# Shaping a minibinder against Protein U

The target is Protein U from Myxococcus xanthus, possibly a single domain of it: ATATANLNVTANVGGACSIGSGAGGGTLNFGTYDPVVVNSALGVDLFGTGSLSVQCTLLSTAVITLGQGLYPAAGSTAAVPLRRMRNAASTDYLSYFLYMDVTRLIAWGNTSGTGLPFLGLGLPVPVQVYGTVPRGQNVPSGTYNDTVVATITF

The starting binder is an 84-residue minibinder with three helices: NLSMSEKDKERKERNKRIYEEFLTSFRAIQDLYWEGLKEGDEKKIKKAEKLAKILAEKYKPAFEEFDGEDWKELFKFVEEEANQ

Co-folded model of the target and the binder:
């Protein structure tokens, strides 16, 4: 089985920033989630990374936010998203988290206070998205997908 | 005196090294900027801005030589490395 996430990007007209979506609009592919052994309750979390292509005018400031996805869990908010991927063939869900740091301590939200501050260099750069699919989720086999909208506000 | 295939391979390896060096500094600058914002530390914010100018000037000439295929390859490389 595989798990994937797409980051969709919108640029505002006349802005100092852009965020890439086309072929470079990254996919965060967690790979295989094994609920029985490797990623069982007694096993380990499943990690993945993706990237966004961002370019902002030198010294411009921006905040990059990530939406709640298509299938947020009950209680999900813009500030504290509870994101889920959905099984392609059923209504089963696999919870996952997106972080702005490599140590996966700072959740990536969809408000100015929970997004990633960004300082422009005038050059296109990758911005990493760090993901975790927690261990111990008892879910049926299949492909799990979600789409998260990335927004850059400047 | 390198063949065309060897020259292409050498260019790709050089581009990767340049980009990796850039990304290391870029990430450090963004971390400093973020720390400055979280702490309200204007000295850190101004230092990050000064370093951003220096980094942009240093790498602008090299990046201007990268074409669209170069950028696709570099972003793919970064994405694959991050998926350790």
């Amino acid at each position: 089985a595989t798990a994937t996430a797409n980051l969709n990007v919108t640029a505002n007209v006349g802005g100092a920033c852009s965020i890439g979506s086309g072929a470079g609009g990254g996919t965060l592919n967690f790979g295989t989630y094994d609920p029985v052994v490797v990623n069982s309750a007694l096993g380990v979390d499943l990690f993945g990374t993706g990237s966004l292509s961002v370019q902002c005018t030198l010294l411009s400031t921006a905040v990059i936010t990530l939406g709640q996805g298509l299938y947020p869990a009950a209680g999900s908010t813009a500030a504290v998203p509870l994101r889920r991927m959905r099984n392609a063939a059923s209504t089963d869900y696999l919870s996952y988290f997106l972080y702005m740091d490599v140590t996966r301590l700072i959740a990536w939200g969809n408000t100015s206070g929970t997004g990633l501050p960004f300082l422009g260099l005038g050059l296109p750069v990758p911005v990493q998205v760090y993901g975790t699919v927690p261990r111990g989720q008892n879910v049926p086999s299949g492909t799990y997908n979600d789409t998260v909208v990335a927004t850059i506000t400047f | 005196n390198l063949s065309m295939s060897e020259k292409d391979k050498e260019r790709k390896e050089r581009n990767k090294r340049i980009y990796e060096e850039f990304l290391t500094s870029f990430r450090a600058i963004q971390d400093l900027y973020w720390e400055g914002l979280k702490e309200g530390d204007e000295k850190k914010i101004k230092k990050a801005e000064k370093l951003a100018k220096i980094l942009a000037e240093k790498y602008k000439p090299a990046f201007e030589e990268f074409d669209g295929e170069d950028w696709k390859e570099l972003f793919k490389f970064v994405e694959e490395e991050a998926n350790q």

The site consists mostly of strands and their adjoining loops. Binder helices 1 and 2 cover a largely hydrophobic stretch from target Pro117 to Pro126, while helix 3 reaches a more polar surface around target Thr49, Ser51 and Ser53.

All structures and effects here come from computational prediction and scoring of the interface, not from measurement. Each design is built from, and compared with, the best so far, called the reference.

## 1. p.Tyr19Met

What happens when p.Tyr19Met replaces a ring in helix 1 with a flexible chain? The design scores level with the reference and is not kept. Tyr19 rests against target Pro126, whereas methionine finds no steady partner, suggesting that this contact is dispensable.

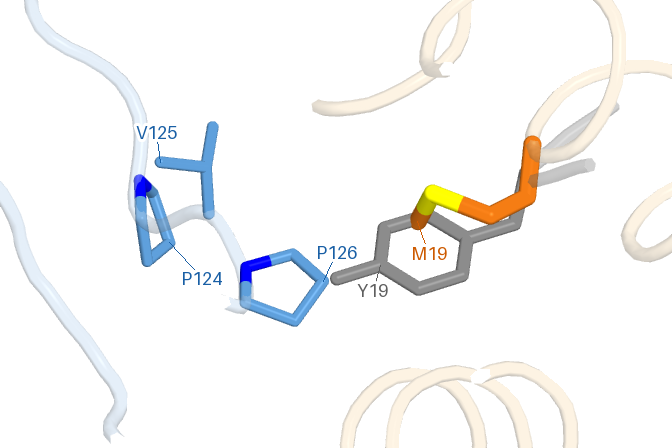
The change p.Tyr19Met, with the old side chain gray, the new one orange, and target Pro124, Val125 and Pro126 blue. Each close-up shows one of several predicted models, with close polar atoms joined by dashes; the text goes by what most predictions agree on, which may be fewer bonds.

## 2. p.Tyr33Trp

How does helix 1 take a larger ring, p.Tyr33Trp? This design scores above the reference and replaces it. Both rings lie against target Thr61, Pro117, Phe118 and Leu119. Since the partners are unchanged, the broader indole probably covers this mostly nonpolar patch more fully.

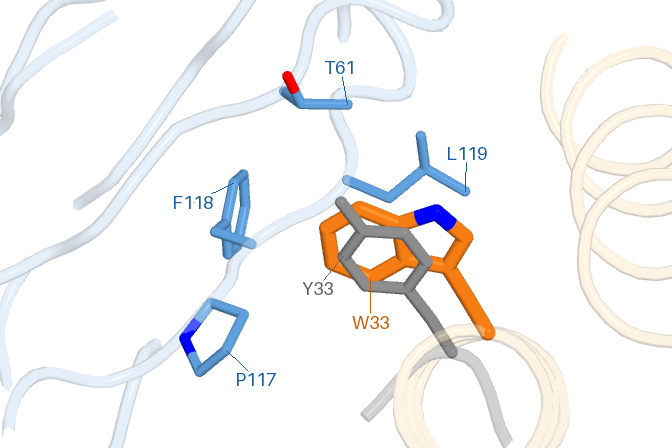
The change p.Tyr33Trp beside target Thr61, Pro117, Phe118 and Leu119.

## 3. p.Trp33Tyr/p.Ala62Thr/p.Glu65Gln

What if tyrosine returns with two helix 2 changes, as p.Trp33Tyr/p.Ala62Thr/p.Glu65Gln? The result scores below the reference, so Trp33 stays. Tyr33 meets the same target residues, and binder positions 62 and 65 have no steady contact before or after. Given design 2, the smaller ring is the likely cause.

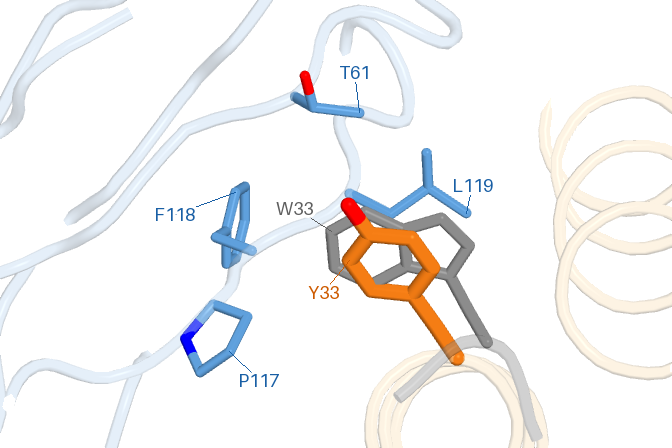
The change p.Trp33Tyr beside target Thr61, Pro117, Phe118 and Leu119.

## 4. p.Phe22Tyr

Does adding a hydroxyl to helix 1, p.Phe22Tyr, matter? The score is about the same, and Phe22 remains. Phenylalanine touches target Leu121, Leu123 and Val125; tyrosine keeps Leu123 and hydrogen-bonds to the Leu121 backbone as the binder shifts. The new bond may merely offset lost packing.

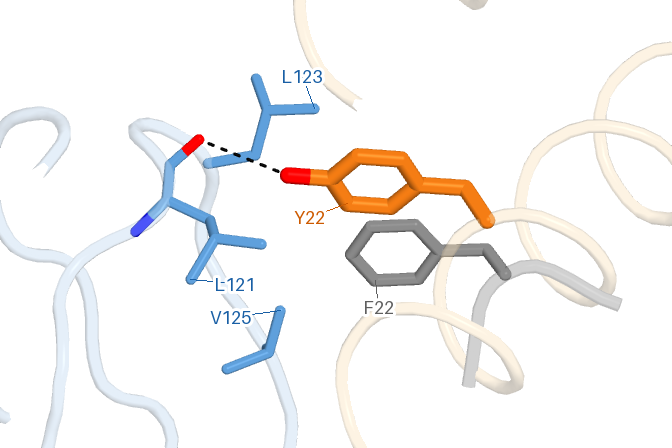
The change p.Phe22Tyr near target Leu121, Leu123 and Val125.

## 5. p.Phe75Tyr

And the same addition in helix 3, p.Phe75Tyr? It scores above the reference and is carried forward. The ring stays against target Ala23, Ser53 and Pro126, trades Val125 for Gly22, and gains a hydrogen bond to Ser53. Tyrosine plausibly suits this border between nonpolar and polar surface.

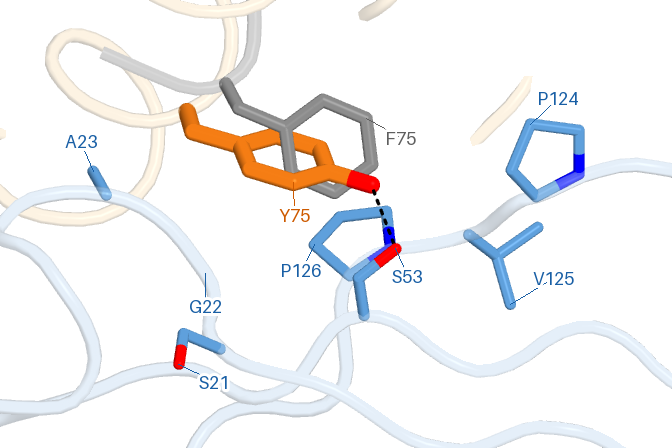
The change p.Phe75Tyr among target Gly22, Ala23, Ser53, Val125 and Pro126.

## 6. p.Tyr19Met/p.Trp71Glu/p.Glu79Asn

What comes of changing helices 1 and 3 together, with p.Tyr19Met/p.Trp71Glu/p.Glu79Asn? The design scores far above the reference, and all three changes are kept. Where Glu79 only grazes the target, Asn79 sits against target Gly50 and hydrogen-bonds to the backbone and side chain of Ser51. Met19 retains the contact with target Pro126. Glu71 gives up tryptophan's contact with target Pro124 and just brushes Ala23, while binder Tyr75 moves from target Ser53 to Gly24 and Ser51. Helix 3 may be seated better, but no single change can take the credit.

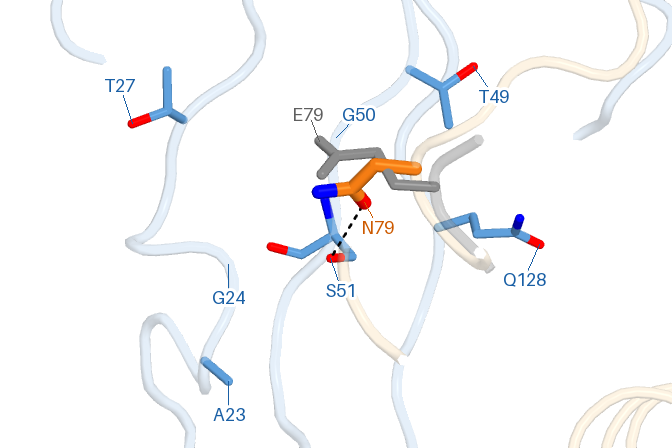
The change p.Glu79Asn near target Thr49, Gly50 and Ser51.

## 7. p.Trp33Tyr/p.Ala52Phe/p.Asn79Leu

How does one change per helix, p.Trp33Tyr/p.Ala52Phe/p.Asn79Leu, fare? It scores far below the reference and is dropped. The binder cannot be placed reliably, so no new contacts explain the result. Crowding at binder position 52, the smaller ring at 33 and leucine's lack of a hydrogen-bonding side chain could all contribute.

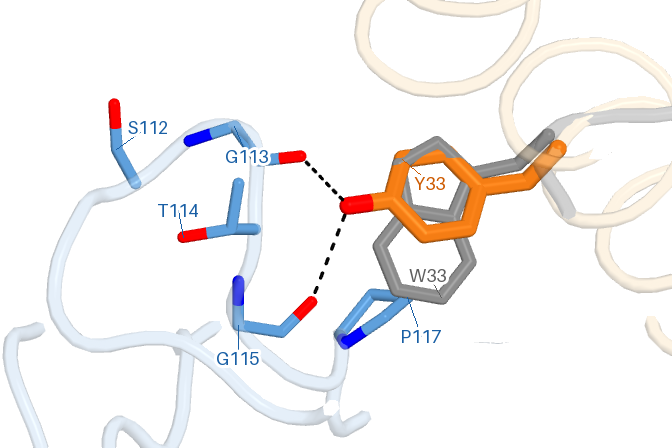
The change p.Trp33Tyr, with the old binder laid onto the new pose, near target Ser112 to Gly115 and Pro117.

## 8. p.Glu10Lys

What does a charge reversal early in helix 1, p.Glu10Lys, do? The design roughly ties with the reference, which stands. Neither side chain holds a contact with the target, which probably explains the indifference.

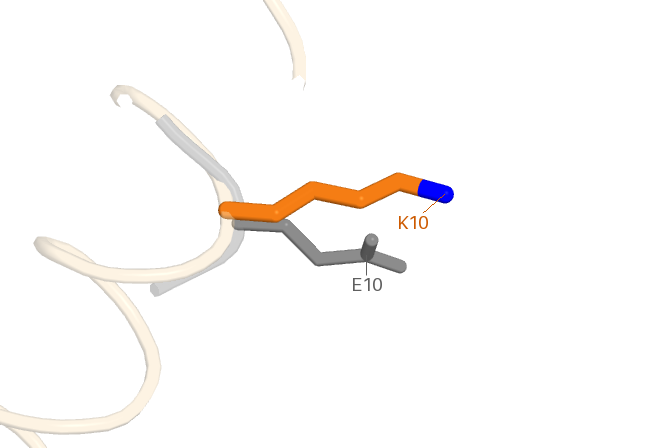
The change p.Glu10Lys, with no target residue close enough to draw.

## 9. p.Ala52Trp

How does helix 2 respond to p.Ala52Trp? This design scores far below the reference, and Ala52 stays. Alanine lies just within reach of target Leu58, Leu59, Leu119 and Leu121; with tryptophan, the binder's placement becomes uncertain. These leucines might seem to invite a large hydrophobic group, but there is probably no room for one.

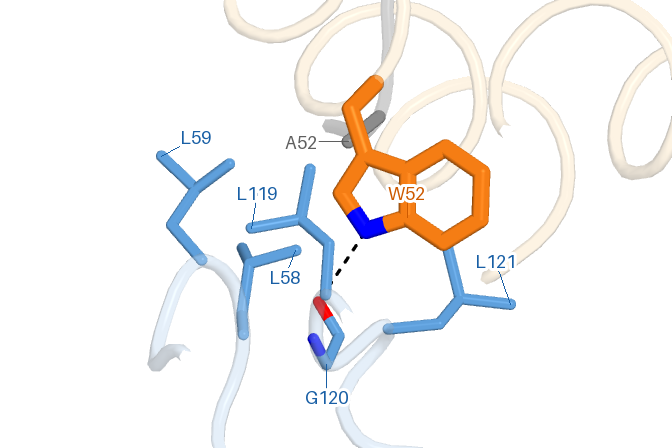
The change p.Ala52Trp among target Leu58, Leu59, Leu119 and Leu121.

## 10. p.Gln30Val

What if p.Gln30Val makes a polar position in helix 1 hydrophobic? It scores below the reference and is set aside. Gln30 lies against target Leu119 and hydrogen-bonds to its backbone, while valine only skims Pro117 and Leu119. Even a hydrophobic strand has polar backbone groups, and valine seems to lack both the reach and the chemistry to use them.

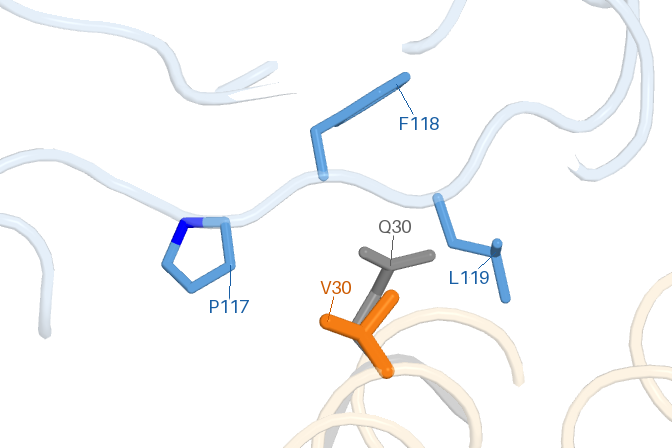
The change p.Gln30Val beside target Pro117, Phe118 and Leu119.

## 11. p.Gln30Asn/p.Trp33Tyr/p.Asn79Glu

Where does p.Gln30Asn/p.Trp33Tyr/p.Asn79Glu, in helices 1 and 3, land? It scores below the reference, which is retained. Asn30 bonds to the backbone of target Pro117 and Leu119 but loses glutamine's packing, and Glu79 preserves the bonds to target Ser51. Tyr33 keeps target Thr61 and Leu119 while losing Pro117 and Phe118. Thinner packing by helix 1 is a plausible cause, though the changes are not separated here.

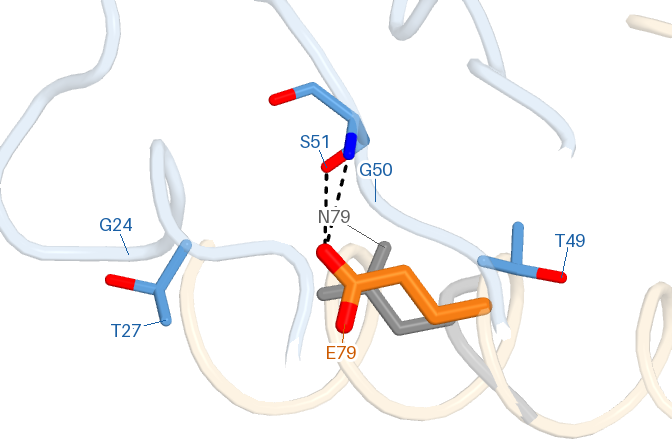
The change p.Asn79Glu near target Thr49, Gly50 and Ser51.

## 12. p.Trp34Arg/p.Tyr75Ala/p.Asn79Gln

What follows when p.Trp34Arg/p.Tyr75Ala/p.Asn79Gln replaces two rings and lengthens an amide? The design scores far below the reference and is discarded. In helix 1, Arg34 exchanges packing against target Pro117 for a bond to its backbone and contact with Leu116. Ala75 keeps only target Ala23, and Gln79 bonds to target Thr49 instead of Ser51. Losing tyrosine's broad footprint may be costly, but any of the three could matter.

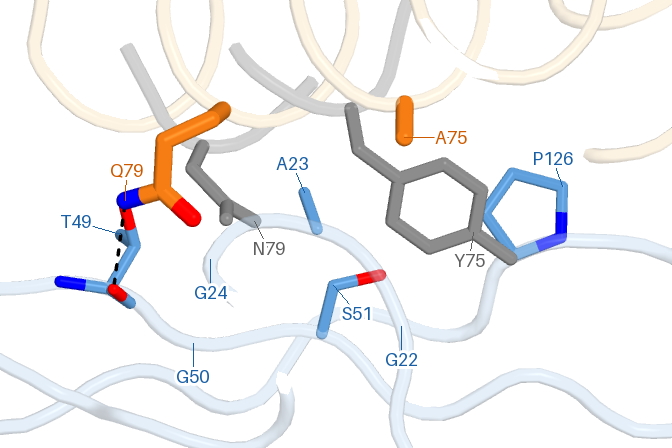
The changes p.Tyr75Ala/p.Asn79Gln near target Ala23, Thr49, Ser51 and Pro126.

## 13. p.Asn1Gln/p.Trp33Phe/p.Tyr75Ile

How about different hydrophobic side chains and a new first residue, p.Asn1Gln/p.Trp33Phe/p.Tyr75Ile? This scores far below the reference and is not adopted. Binder position 1 still has no steady contact, and Phe33 keeps tryptophan's partners. Ile75 holds only target Gly24, losing Gly22, Ala23, Ser51 and Pro126. A branched chain apparently cannot span this surface as a ring does, although Phe33 may share the blame.

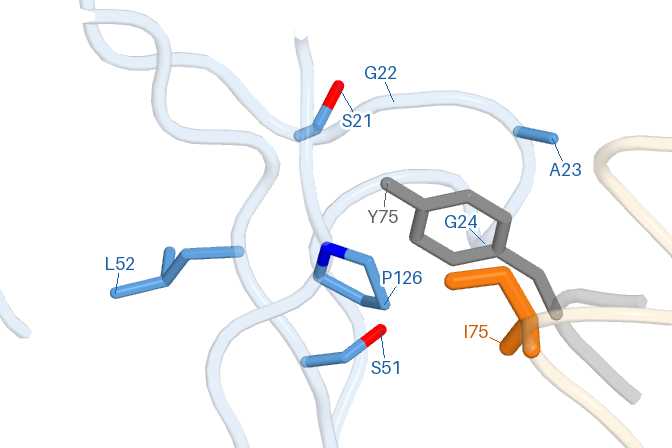
The change p.Tyr75Ile among target Gly22, Ala23, Gly24, Ser51 and Pro126.

## 14. p.Asn79Glu

What does p.Asn79Glu do alone in helix 3? It scores on a par with the reference, so Asn79 stays. Glutamate likewise touches target Gly50 and bonds to the backbone and side chain of Ser51. This suggests that the gain in design 6 does not require asparagine, and that the loss in design 11 arises in helix 1.

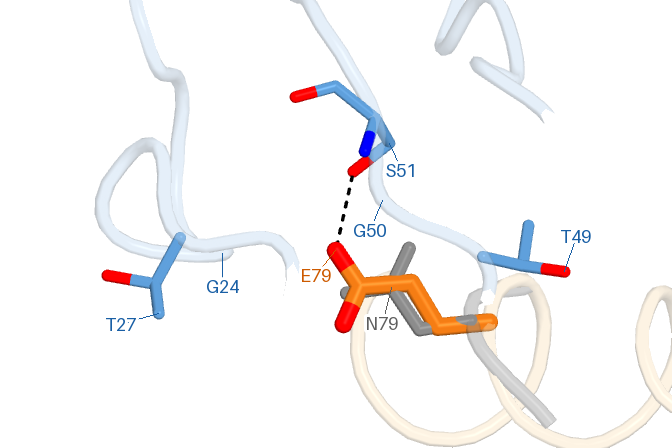
The change p.Asn79Glu beside target Thr49, Gly50 and Ser51.

## 15. p.Trp33Phe/p.Ala48Met/p.Glu49Ile

What do three nonpolar replacements in helices 1 and 2, p.Trp33Phe/p.Ala48Met/p.Glu49Ile, bring? The design scores far below the reference, and none is kept. Phe33 retains target Thr61 and Leu119 but loses Pro117 and Phe118. Met48 lacks even alanine's faint contact with target Leu119, and Ile49 meets target Leu59 just as glutamate does. The smaller ring may contribute, but its share is unresolved.

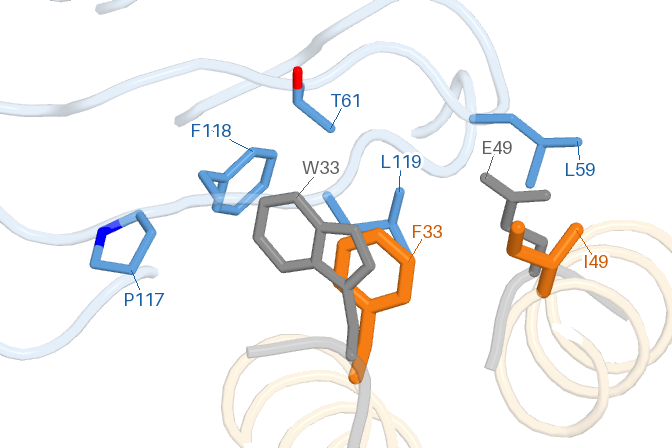
The changes p.Trp33Phe/p.Glu49Ile near target Leu59, Thr61 and Pro117 to Leu119.

## 16. p.Trp33Tyr/p.Ala52Tyr/p.Asn79Lys

And two tyrosines and a lysine across the helices, p.Trp33Tyr/p.Ala52Tyr/p.Asn79Lys? The combination scores far below the reference, which holds. No dependable arrangement emerges, so contacts cannot be compared. As in designs 7 and 9, a ring replaces binder Ala52, making crowding a reasonable suspect.

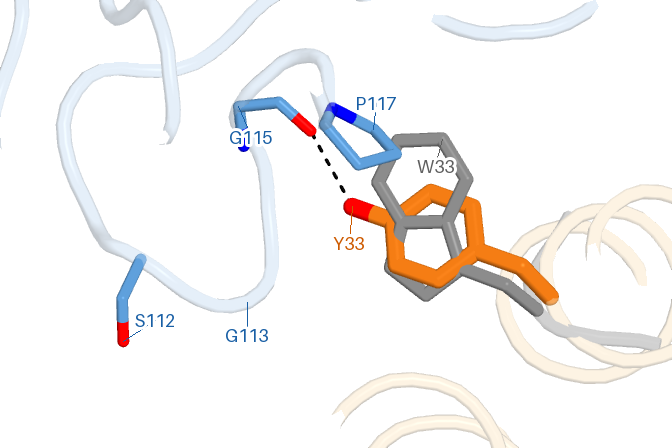
The change p.Trp33Tyr, with the old binder laid onto the new pose, near target Ser112, Gly113, Gly115 and Pro117.

## 17. p.Asn79Tyr

How does a ring in place of the helix 3 amide, p.Asn79Tyr, compare? It scores below the reference and is not taken up. Tyrosine lies against target Thr49 and Gly50 but forms no hydrogen bond to Ser51. Since asparagine and glutamate both bond there and score alike, that loss is the likely reason.

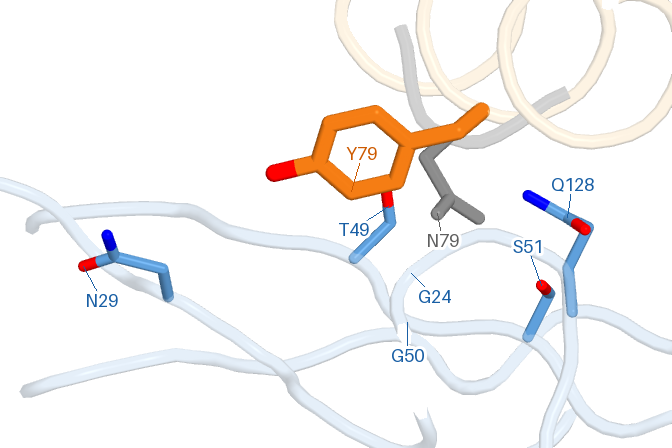
The change p.Asn79Tyr near target Thr49, Gly50, Ser51 and Gln128.

## What the target wants

The best overall is design 6, which carries p.Tyr19Met/p.Tyr33Trp/p.Trp71Glu/p.Phe75Tyr/p.Glu79Asn. It scores far above the start, and its interface is predicted with confidence.

Its sequence is: NLSMSEKDKERKERNKRIMEEFLTSFRAIQDLWWEGLKEGDEKKIKKAEKLAKILAEKYKPAFEEFDGEDEKELYKFVNEEANQ

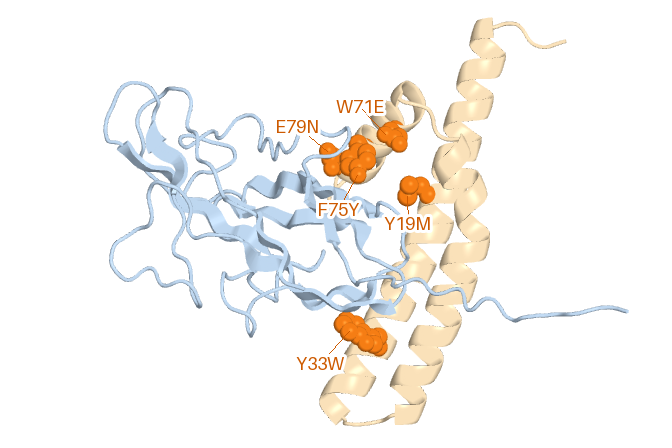
The final complex, with the target pale blue, the binder pale orange, and side chains that differ from the start as orange spheres.

On the hydrophobic side, the predictions favor tryptophan at binder position 33, covering target Thr61 and Pro117 to Leu119. Beside it they favor a polar side chain such as Gln30, able both to pack against target Leu119 and to bond to its backbone. Binder Phe22 and Phe26 cover target Leu121 and Val125, while binder Met19 and Leu23 meet target Pro126.

On the polar side, they favor tyrosine at binder position 75, spanning target Gly22 to Gly24, Ser51 and Pro126, and asparagine or glutamate at binder position 79, bonding to target Ser51. Binder position 71 does not appear to need a large ring, although that change is never tested alone.

The predictions disfavor a ring in place of binder Ala52, valine at 30, tyrosine at 79 and smaller rings at 33. Removing the ring at 75 also looks unfavorable, on the evidence of combined changes only. Bulk seems to help where there is room for it, and polar side chains are worth keeping where they reach the target's backbone.